# Gripping a Phenylalanine Among Charges: A Nanobody on a Ligase Domain

The surface patch in this walk-through poses a mixed chemical problem. A greasy aromatic side chain sits in the open, but acidic residues crowd around it, a lysine stands nearby, and a loop beside it offers backbone groups that need hydrogen-bonding partners. A binder has to cover the grease without burying charges unanswered.

The target is the AMP-dependent ligase C-terminal domain-containing protein from Hymenobacteraceae, and the stretch shown may be one domain of a longer chain. The binder is a nanobody, a single antibody domain that makes most of its contacts through three loops, CDR1 to CDR3. Both the structures and the effects on binding come from a structure prediction model judging the interface; nothing here is measured.

Target sequence: MLISHGVNFFHTQVEDVLKELLHISSYYQVTATRTGSMDKVEVSNELDEFYMHTLGLSEITEESVVQHESLRQLRGECIKKIKDNIGLSMDVKLVAYGALPRSEGGKLSRIKDLRTVYS

Starting binder sequence: QVKLEESGGGLVQAGGSLRLSCAASGRDLSDFKFGWFRQTPGKERELVAAIGMSSSNTHYADSVKGRFTISRDNAKSTVYLQMNSLKPEDTAVYYCAANDKYNDETYWGPGTQVTVSS

Here is the predicted structure of the unmutated complex.
């Protein structure tokens, strides 16, 4: 189980990695899913507000990443730094600044566990 | 609260150099990243340069790459923009911005005018 007992510890380690990246904001969400017998973990990372100005984009889509080498390189850097610092392979999804839902008071839920059996 | 105050702007001939300073006060800024933006009348602000919490983690707009250098001195709570080989197209109000990576709050300075004459 990649995030059951270590949810806050794992969450905190992801946050520490992301704060070192120039183009990534403090807003992220870790989503755990299960397909068949395999768990998958994805980190959705908002791009930094400064970087959004550089790109001139209001949204980040899969086509945006395909068209911009800098976004592909940034995604790869996120994956590598998470693996190097946490020891786990995670998928990374880049999203626009402000794209992740905020709860009341502007806070973001960091963990979304969609697995039905494990805790 | 973080307060930012730019200095070092002014009039310079094309080909000349200026060094902008951004003094930050109010909080320990080691957890902040900084950017220099510029704006001409009637246009949106554009990012010129950014620096992360590590001084080696920098980004530059294509129009200034190789000519401008961003740096920071956390002990002095100051960020710098060294501008070399200035062109008339660099004429703008230059703004310092700070972003608190933990709270994701952005603070802006009042700006300093840079005018490059031909």
């Amino acid at each position: 189980m990649l995030i059951s007992h270590g949810v806050n510890f794992f969450h905190t380690q992801v946050e520490d990695v992301l704060k070192e990246l120039l183009h990534i904001s403090s807003y992220y969400q870790v989503t755990a899913t299960r397909t068949g017998s395999m768990d998958k973990v994805e980190v959705s990372n908002e791009l930094d507000e400064f970087y959004m100005h550089t790109l001139g984009l209001s949204e980040i889509t899969e086509e945006s990443v395909v068209q911009h080498e800098s976004l592909r390189q940034l995604r790869g850097e996120c994956i590598k730094k998470i693996k190097d610092n946490i020891g786990l392979s995670m998928d990374v999804k880049l999203v626009a600044y402000g794209a992740l839902p905020r709860s009341e008071g502007g806070k973001l839920s960091r963990i979304k566990d969609l697995r039905t059996v494990y805790s | 609260q973080v307060k930012l105050e730019e200095s070092g702007g002014g009039l310079v001939q094309a080909g000349g150099s200026l060094r902008l300073s951004c003094a930050a006060s109010g909080r320990d800024l080691s957890d902040f990243k900084f950017g220099w933006f510029r704006q001409t009348p009637g246009k949106e602000r554009e990012l010129v340069a950014a620096i992360g919490m590590s001084s080696s983690n920098t980004h530059y707009a294509d129009s200034v790459k190789g000519r401008f250098t961003i740096s920071r001195d956390n002990a002095k709570s100051t960020v710098y923009l060294q501008m070399n080989s200035l062109k008339p197209e660099d004429t703008a109000v230059y703004y310092c911005a700070a972003n608190d990576k933990y709270n994701d709050e952005t603070y802006w300075g009042p700006g300093t005018q840079v005018t490059v004459s031909s």

Residues are numbered sequentially along each chain, not by an antibody scheme.

In the modelled starting complex, the target's Phe50 is the greasy centre, touched by the binder's Phe37, Leu47, Ala97, Asn99 and Thr106. Next to it lies the target's Asp48, which forms a salt bridge with the binder's Lys33. The target's Lys19, Glu20 and the loop from Leu21 to Tyr27 face CDR2 and the tip of CDR3.

## The polar rim and the tip of CDR3

Binding of the binder after Lys33Tyr, Ala50Tyr, Asn57Phe and Lys101His is predicted to be worse than that of the working design, which at this point is the starting binder. Lys33, in CDR1, pairs with the target's Asp48 and hydrogen-bonds to the backbone of Leu22. In CDR2, Ala50 rests on Leu22 and Asn57 hydrogen-bonds to the backbone of Glu20. Lys101, in CDR3, packs against Lys19 and bonds to Ile24 and Ser26. The model gives no trustworthy placement for the new side chains, so their contacts are unknown. One likely cost is that tyrosine has no positive charge to offer Asp48. The four mutations are dropped together, and their shares cannot be separated.

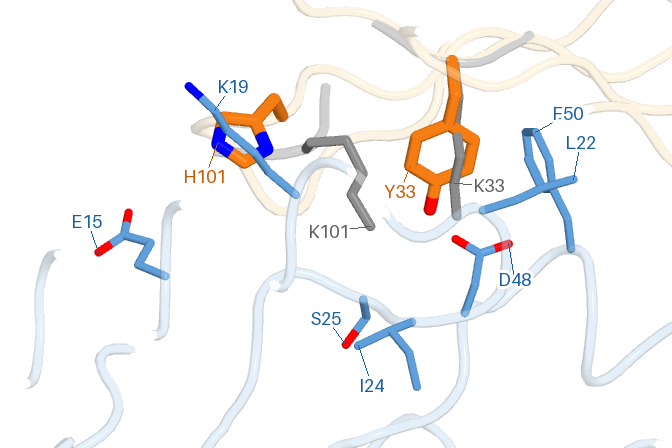
Lys33Tyr and Lys101His, with the old side chains in gray, the new ones in orange and target residues including Lys19, Leu22, Ile24 and Asp48 in blue; the variant is laid onto the earlier design's pose. Throughout, dashed lines are the polar contacts of just the one model drawn; the text follows the consensus of the predictions, so the two can differ.

The affinity conferred by Tyr102Pro and Asp104Glu, both in CDR3, is predicted to exceed that of the working design by a wide margin. Tyr102 packs on and hydrogen-bonds to the target's Lys19; Pro102 gives that up and only grazes Ser26. Asp104 touches Tyr27 and Tyr97, with a hydrogen bond to Tyr97, whereas Glu104 packs along Ser25, Ser26 and Tyr27 and its side chain hydrogen-bonds to Ser26. Both acids sit uncomfortably near the target's Asp48. The longer reach of glutamate probably helps, though proline's share stays open. Both mutations are carried forward.

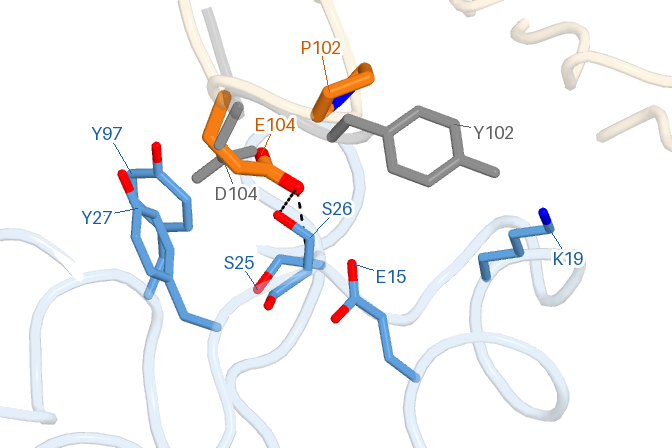
Asp104Glu and Tyr102Pro beside the target's Lys19, Ser25, Ser26, Tyr27 and Tyr97.

Introduced into the working design, Gly35Lys and Pro102Lys give an affinity that is expected to be severely compromised. Gly35, in CDR1, sits at the edge of the target's Phe50 with hardly any contact, and Pro102 is just as lightly engaged with Ser26. Neither lysine has a dependable modelled position. A charged chain is plausibly a poor match for the greasy face of Phe50, but the pair is tested together, so the blame cannot be assigned. The working design keeps Gly35 and Pro102.

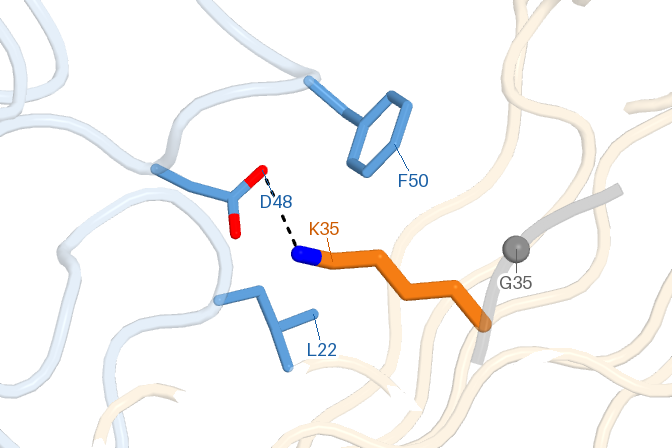
Gly35Lys near the target's Leu22, Asp48 and Phe50.

## From the acidic edge to Phe50

Following Lys33Ile, Ala97Phe, Glu104Phe and Thr106Asn, the target is predicted to be bound far worse than by the working design. The old residues do varied work: Lys33 pairs with Asp48, Ala97 lies against Phe50, Glu104 hydrogen-bonds to Ser26, and Thr106, late in CDR3, hydrogen-bonds to the target's Glu49. The model cannot place the replacements with confidence. Isoleucine and phenylalanine have no polar group with which to replace the bonds of Lys33 and Glu104, which may account for part of the loss. None of the four is kept.

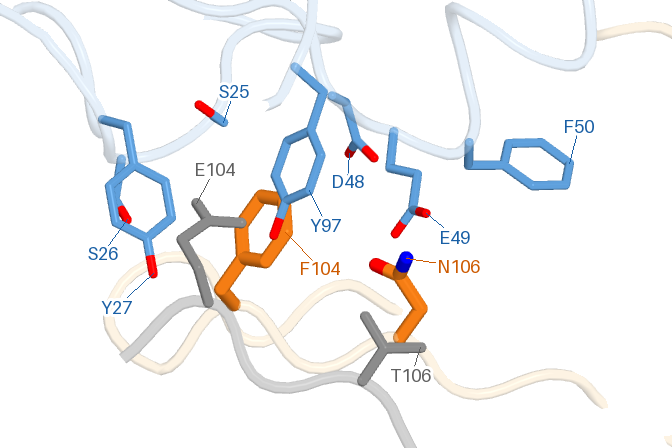
Glu104Phe and Thr106Asn among the target's Ser25, Ser26, Tyr27, Asp48, Glu49, Phe50 and Tyr97.

Binding of the binder after Phe34Tyr and His59Thr is predicted to be much worse than that of the working design. Phe34, in CDR1, only brushes the target's Phe50, while His59, at the end of CDR2, stacks its bulk against His23. Where the new side chains settle is unclear. Threonine lacks the ring that covers His23, a possible reason for the drop, although the added hydroxyl at position 34 is not ruled out. Both mutations are discarded.

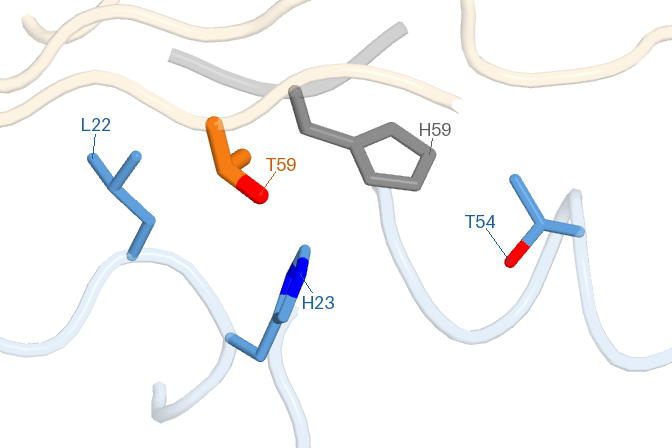
His59Thr near the target's Leu22, His23 and Thr54.

The affinity conferred by Ala50Trp, His59Ser, Lys101Thr and Asn103Met is predicted to trail that of the working design by a wide margin. Ala50 packs on Leu22 and His59 on His23. The side chain of Lys101 hydrogen-bonds to the backbone of Ile24, while its own backbone bonds to Ser26. Asn103 makes only a faint contact with Tyr27. No reliable arrangement emerges for the replacements. Tryptophan is far larger than alanine and may crowd the contact at Leu22, but with four changes at once this is only a suspicion. The working design is unchanged.

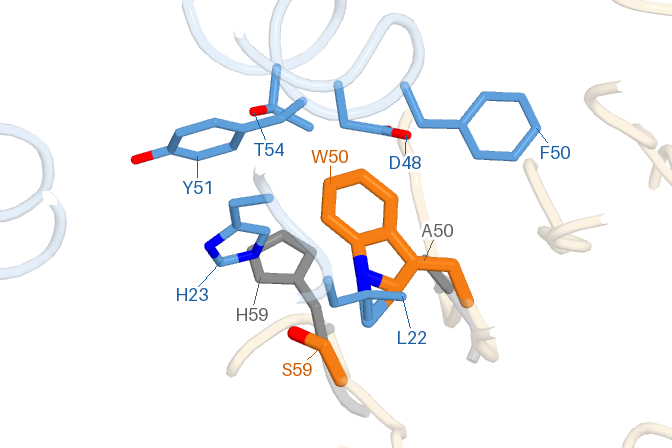
Ala50Trp and His59Ser near the target's Leu22, His23, Asp48, Phe50, Tyr51 and Thr54.

Introduced into the working design, Ala97Val gives an affinity that is predicted to be compromised. This CDR3 mutation stands alone, so the effect belongs to it. Valine still packs on the target's Phe50, just as alanine does, but the neighbouring framework residue Leu47 loses its own contact there. The extra bulk perhaps comes at Leu47's expense. Ala97 stays.

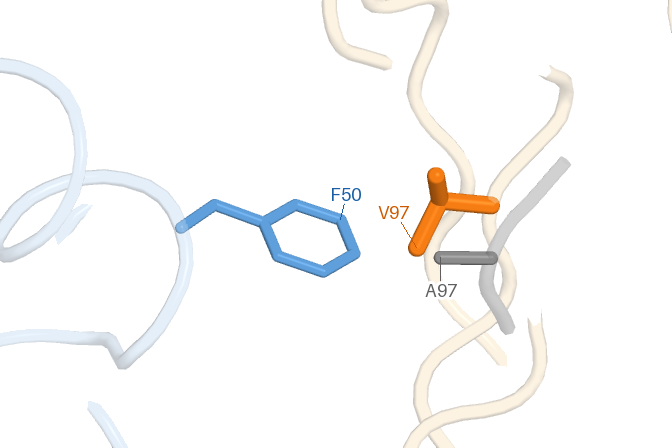
Ala97Val against the target's Phe50.

## CDR2 against Glu20 and Leu22

Following Gly52Glu, Asn57Leu, Asn99Val and Pro102Lys, the target is expected to be bound far worse than by the working design. Gly52 sits lightly by Leu22, Asn57 hydrogen-bonds to the backbone of Glu20 and also packs on Leu22, Asn99 lies on Phe50, and Pro102 skims Ser26. The new contacts cannot be read from the model. Leucine cannot form the hydrogen bond that Asn57 makes, which is one probable loss among several changes. All four mutations are set aside.

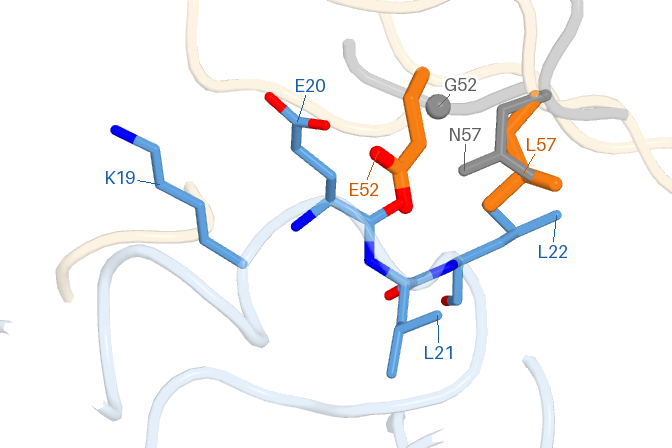
Asn57Leu and Gly52Glu beside the target's Lys19, Glu20, Leu21 and Leu22, with the variant laid onto the earlier design's pose.

## CDR3 over Lys19 and the serine loop

Binding of the binder after Lys101Tyr is predicted to be better than that of the working design. This is a single mutation in CDR3. Lys101 hydrogen-bonds through its side chain to the backbone of Ile24. Tyr101 gives that up and packs across Lys19, Ser25 and Ser26, while the bond from its backbone to Ser26 persists. The binder's Lys33 now hydrogen-bonds to the backbone of Ile24, and Glu104 gains contact with Tyr97. A broad aromatic ring likely covers this stretch better than a lysine that shares its charge with the target's Lys19. Tyr101 joins the working design.

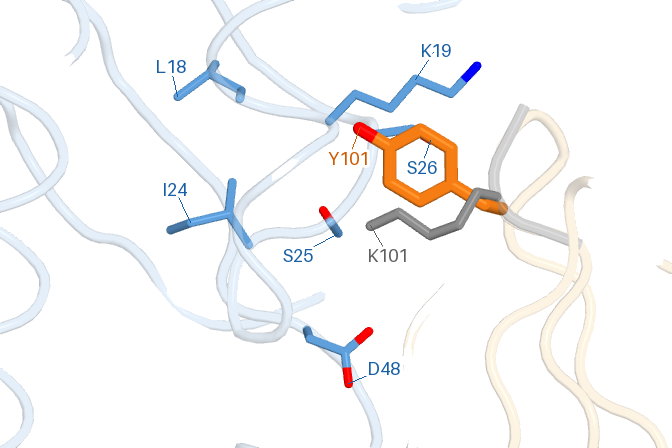
Lys101Tyr over the target's Leu18, Lys19, Ile24, Ser25, Ser26 and Asp48.

The affinity conferred by Met53Gln, Asn57Val, Tyr101His and Asn103Trp is predicted to trail far behind that of the working design. Met53, in CDR2, packs on Lys19; Asn57 holds the backbone of Glu20; Tyr101 covers Lys19 and the serines; Asn103 barely meets Tyr27. The model is unsure of every replacement. Valine, like leucine, cannot hydrogen-bond to Glu20 through its side chain, a plausible part of the cost. The working design retains all four original residues.

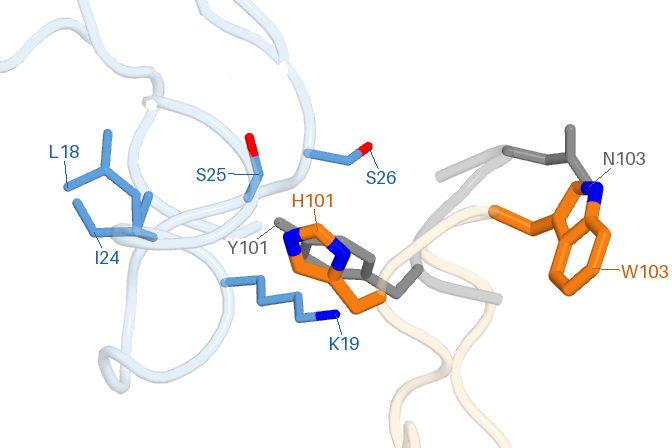
Tyr101His and Asn103Trp near the target's Leu18, Lys19, Ile24, Ser25 and Ser26.

## CDR1 and CDR3 around Asp48 and Phe50

Introduced into the working design, Lys33His, Phe34Ile, Asn57Leu and Asn99Met give an affinity that is predicted to be badly compromised. Lys33 pairs with Asp48 and hydrogen-bonds to the backbones of Leu22 and Ile24. Phe34 lies at the fringe of Phe50, Asn57 serves Glu20 and Leu22, and Asn99 packs on Phe50. What replaces these contacts is not resolved. Histidine is mostly uncharged at neutral pH, so it is probably a weaker partner for Asp48 than lysine. The group is rejected as a whole.

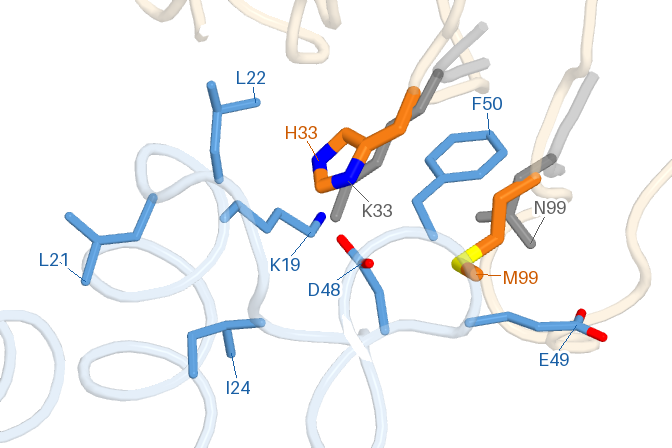
Lys33His and Asn99Met near the target's Lys19, Leu21, Leu22, Ile24, Asp48, Glu49 and Phe50.

Following Gly35Phe, Ser54Asn, Asn99Ile and Asn103Thr, the target is predicted to be bound better than by the working design. Phe35 now packs on the target's Phe50, which Gly35 scarcely reaches. Asn54, in CDR2, hydrogen-bonds to Glu20, where Ser54 has no lasting contact. Ile99 covers both Phe50 and Asp48, while Thr103 remains as marginal beside Tyr27 as Asn103. Elsewhere, Trp108 gains contact with Phe50 and His59 a hydrogen bond to His23, while Leu47 loses Phe50. More greasy surface around Phe50 is a reasonable explanation, but the mutations are not tested separately. All four are carried forward.

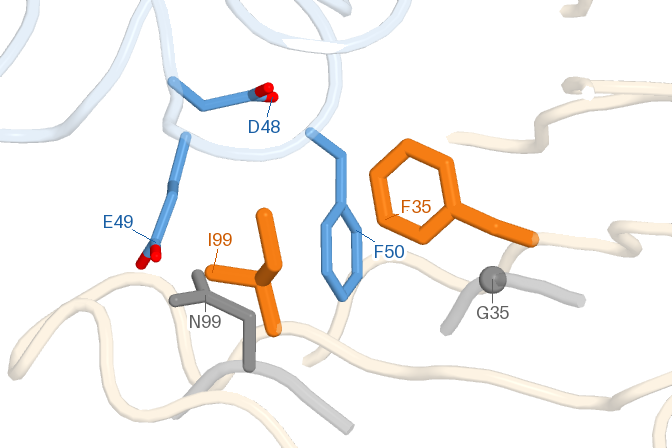
Asn99Ile and Gly35Phe around the target's Asp48, Glu49 and Phe50.

## CDR2 revisited

Binding of the binder after Ile51Leu, Asn57Asp, Thr58His and Ile99Pro is predicted to be far worse than that of the working design. Ile51 and Thr58 both touch Leu22 only lightly, Asn57 bonds to the backbone of Glu20, and Ile99 packs on Asp48 and Phe50. The replacements have no settled positions in the model. Aspartate brings a negative charge close to the target's Glu20, which may be unwelcome, though any of the other three could contribute. The working design stands.

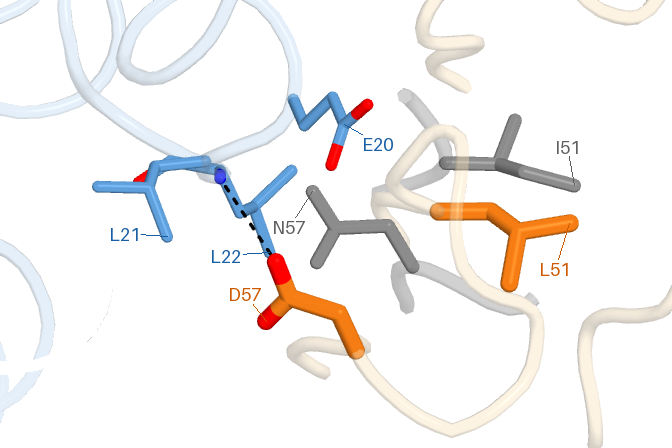
Asn57Asp and Ile51Leu near the target's Glu20, Leu21 and Leu22.

The affinity conferred by Ala50Trp, Gly52Ala, Asn57Trp and Pro102Arg is predicted to trail that of the working design by a large margin. Ala50 and Asn57 both pack on Leu22, and Asn57 also bonds to Glu20's backbone; Gly52 and Pro102 make only slight contact. Again the new contacts remain undefined. Two large tryptophans probably fit poorly where much smaller side chains sit, but the combination hides individual effects. None is adopted.

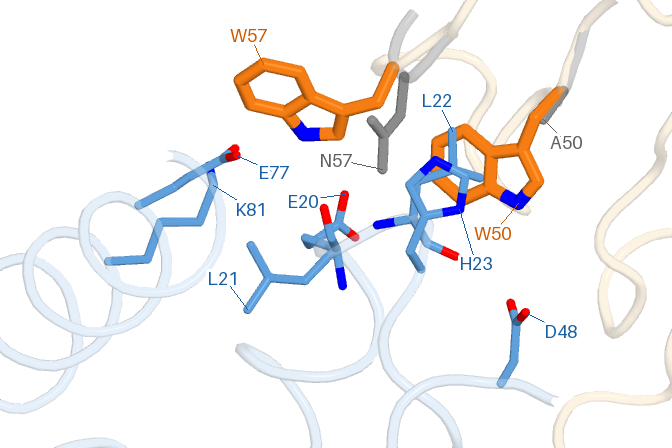
Asn57Trp and Ala50Trp near target residues including Glu20, Leu22, His23 and Asp48, with the variant laid onto the earlier design's pose.

## Small contacts at Phe50 and Lys19

Introduced into the working design, Ala97Asn gives an affinity that is predicted to be strongly compromised. The mutation acts alone. Ala97 packs on the target's Phe50, whereas Asn97 finds no stable partner. Around it, Ile99 loses Asp48, His59 loses its hydrogen bond to His23, and Glu104 comes close to Asp48, acid against acid. A polar amide presumably suits the greasy Phe50 less than a small methyl group does. Ala97 is retained.

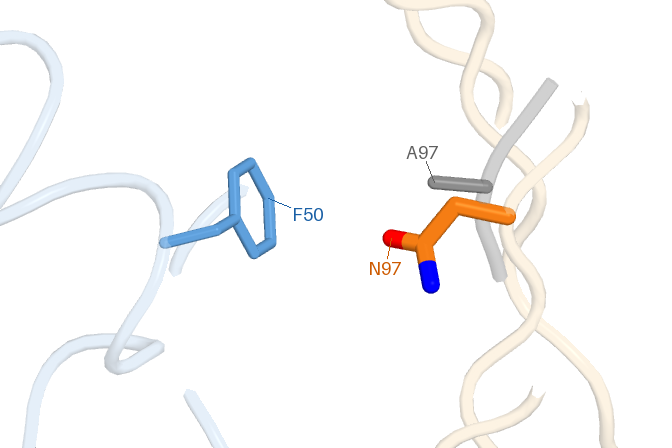
Ala97Asn beside the target's Phe50.

Following Met53Asp and Pro102Ser, the target is predicted to be bound far worse than by the working design. Met53 packs on Lys19; Asp53 hardly reaches it, and it is the binder's Asp31 that gains a salt bridge there. Ser102 loses even proline's slight touch on Ser26. Meanwhile Asn54 loses its bond to Glu20, Lys33 its bond to Leu22's backbone, and Asn57 its packing on Leu22. The new salt bridge evidently does not make up for these losses in the prediction, and the two mutations' shares remain unknown. Neither is kept.

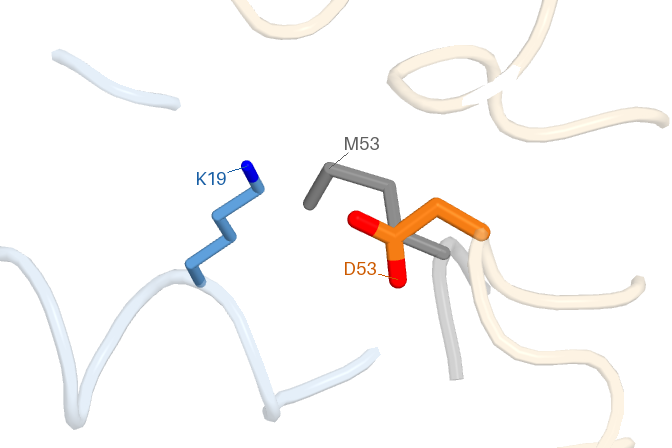
Met53Asp beside the target's Lys19.

## The whole interface

The best design overall is therefore the working design with Gly35Phe, Ser54Asn, Asn99Ile, Lys101Tyr, Tyr102Pro, Asn103Thr and Asp104Glu relative to the start. Its predicted binding is far better than the starting binder's.

Final binder sequence: QVKLEESGGGLVQAGGSLRLSCAASGRDLSDFKFFWFRQTPGKERELVAAIGMNSSNTHYADSVKGRFTISRDNAKSTVYLQMNSLKPEDTAVYYCAAIDYPTEETYWGPGTQVTVSS

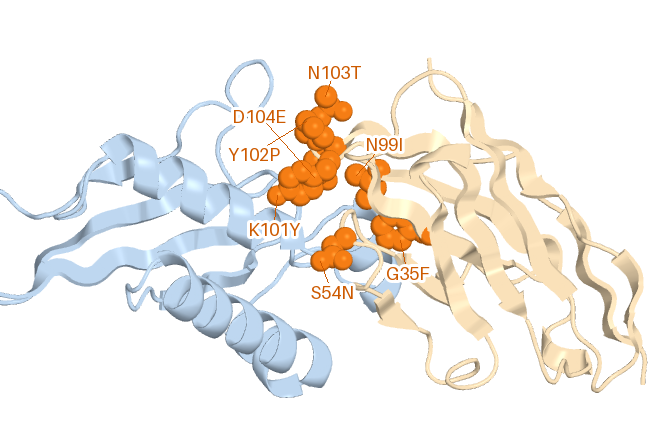
The whole final complex, with the target in pale blue, the binder in pale orange and the side chains that differ from the start as orange spheres.

## What this target wants from a binder

The predictions favor a greasy cover over the target's Phe50, built from Phe35, Phe37, Ile99 and Trp108, with a small alanine at 97. The evidence at 97 is the cleanest: valine alone costs something and asparagine alone costs much more. At 99, isoleucine belongs to a successful group, yet valine, methionine and proline appear in failing ones, so greasiness alone is no guarantee.

Around that centre, the polar contacts need matching partners. Lys33 answers Asp48, and every design that replaces it does worse, though always alongside other mutations. Asn57 is similar: greasy, bulky and acidic substitutes all appear in losing designs. Glu104 seems well suited to Ser26, and Asn54 offers a hydrogen bond to Glu20, but neither is tested by itself.

Over Lys19 and the serine loop, tyrosine at 101 has direct support as a single mutation, and Met53 is worth keeping. Ala50 and His59 also look best left alone, since bulk at 50 and small side chains at 59 occur only in losing combinations. Position 102 touches little, yet lysine, arginine and serine there all accompany large predicted losses. The things to avoid, then, are polarity at 97, extra bulk at 50 and 97, and the loss of Lys33's charge or Asn57's hydrogen bond, with firm confidence in the predicted effect only where a mutation stands alone.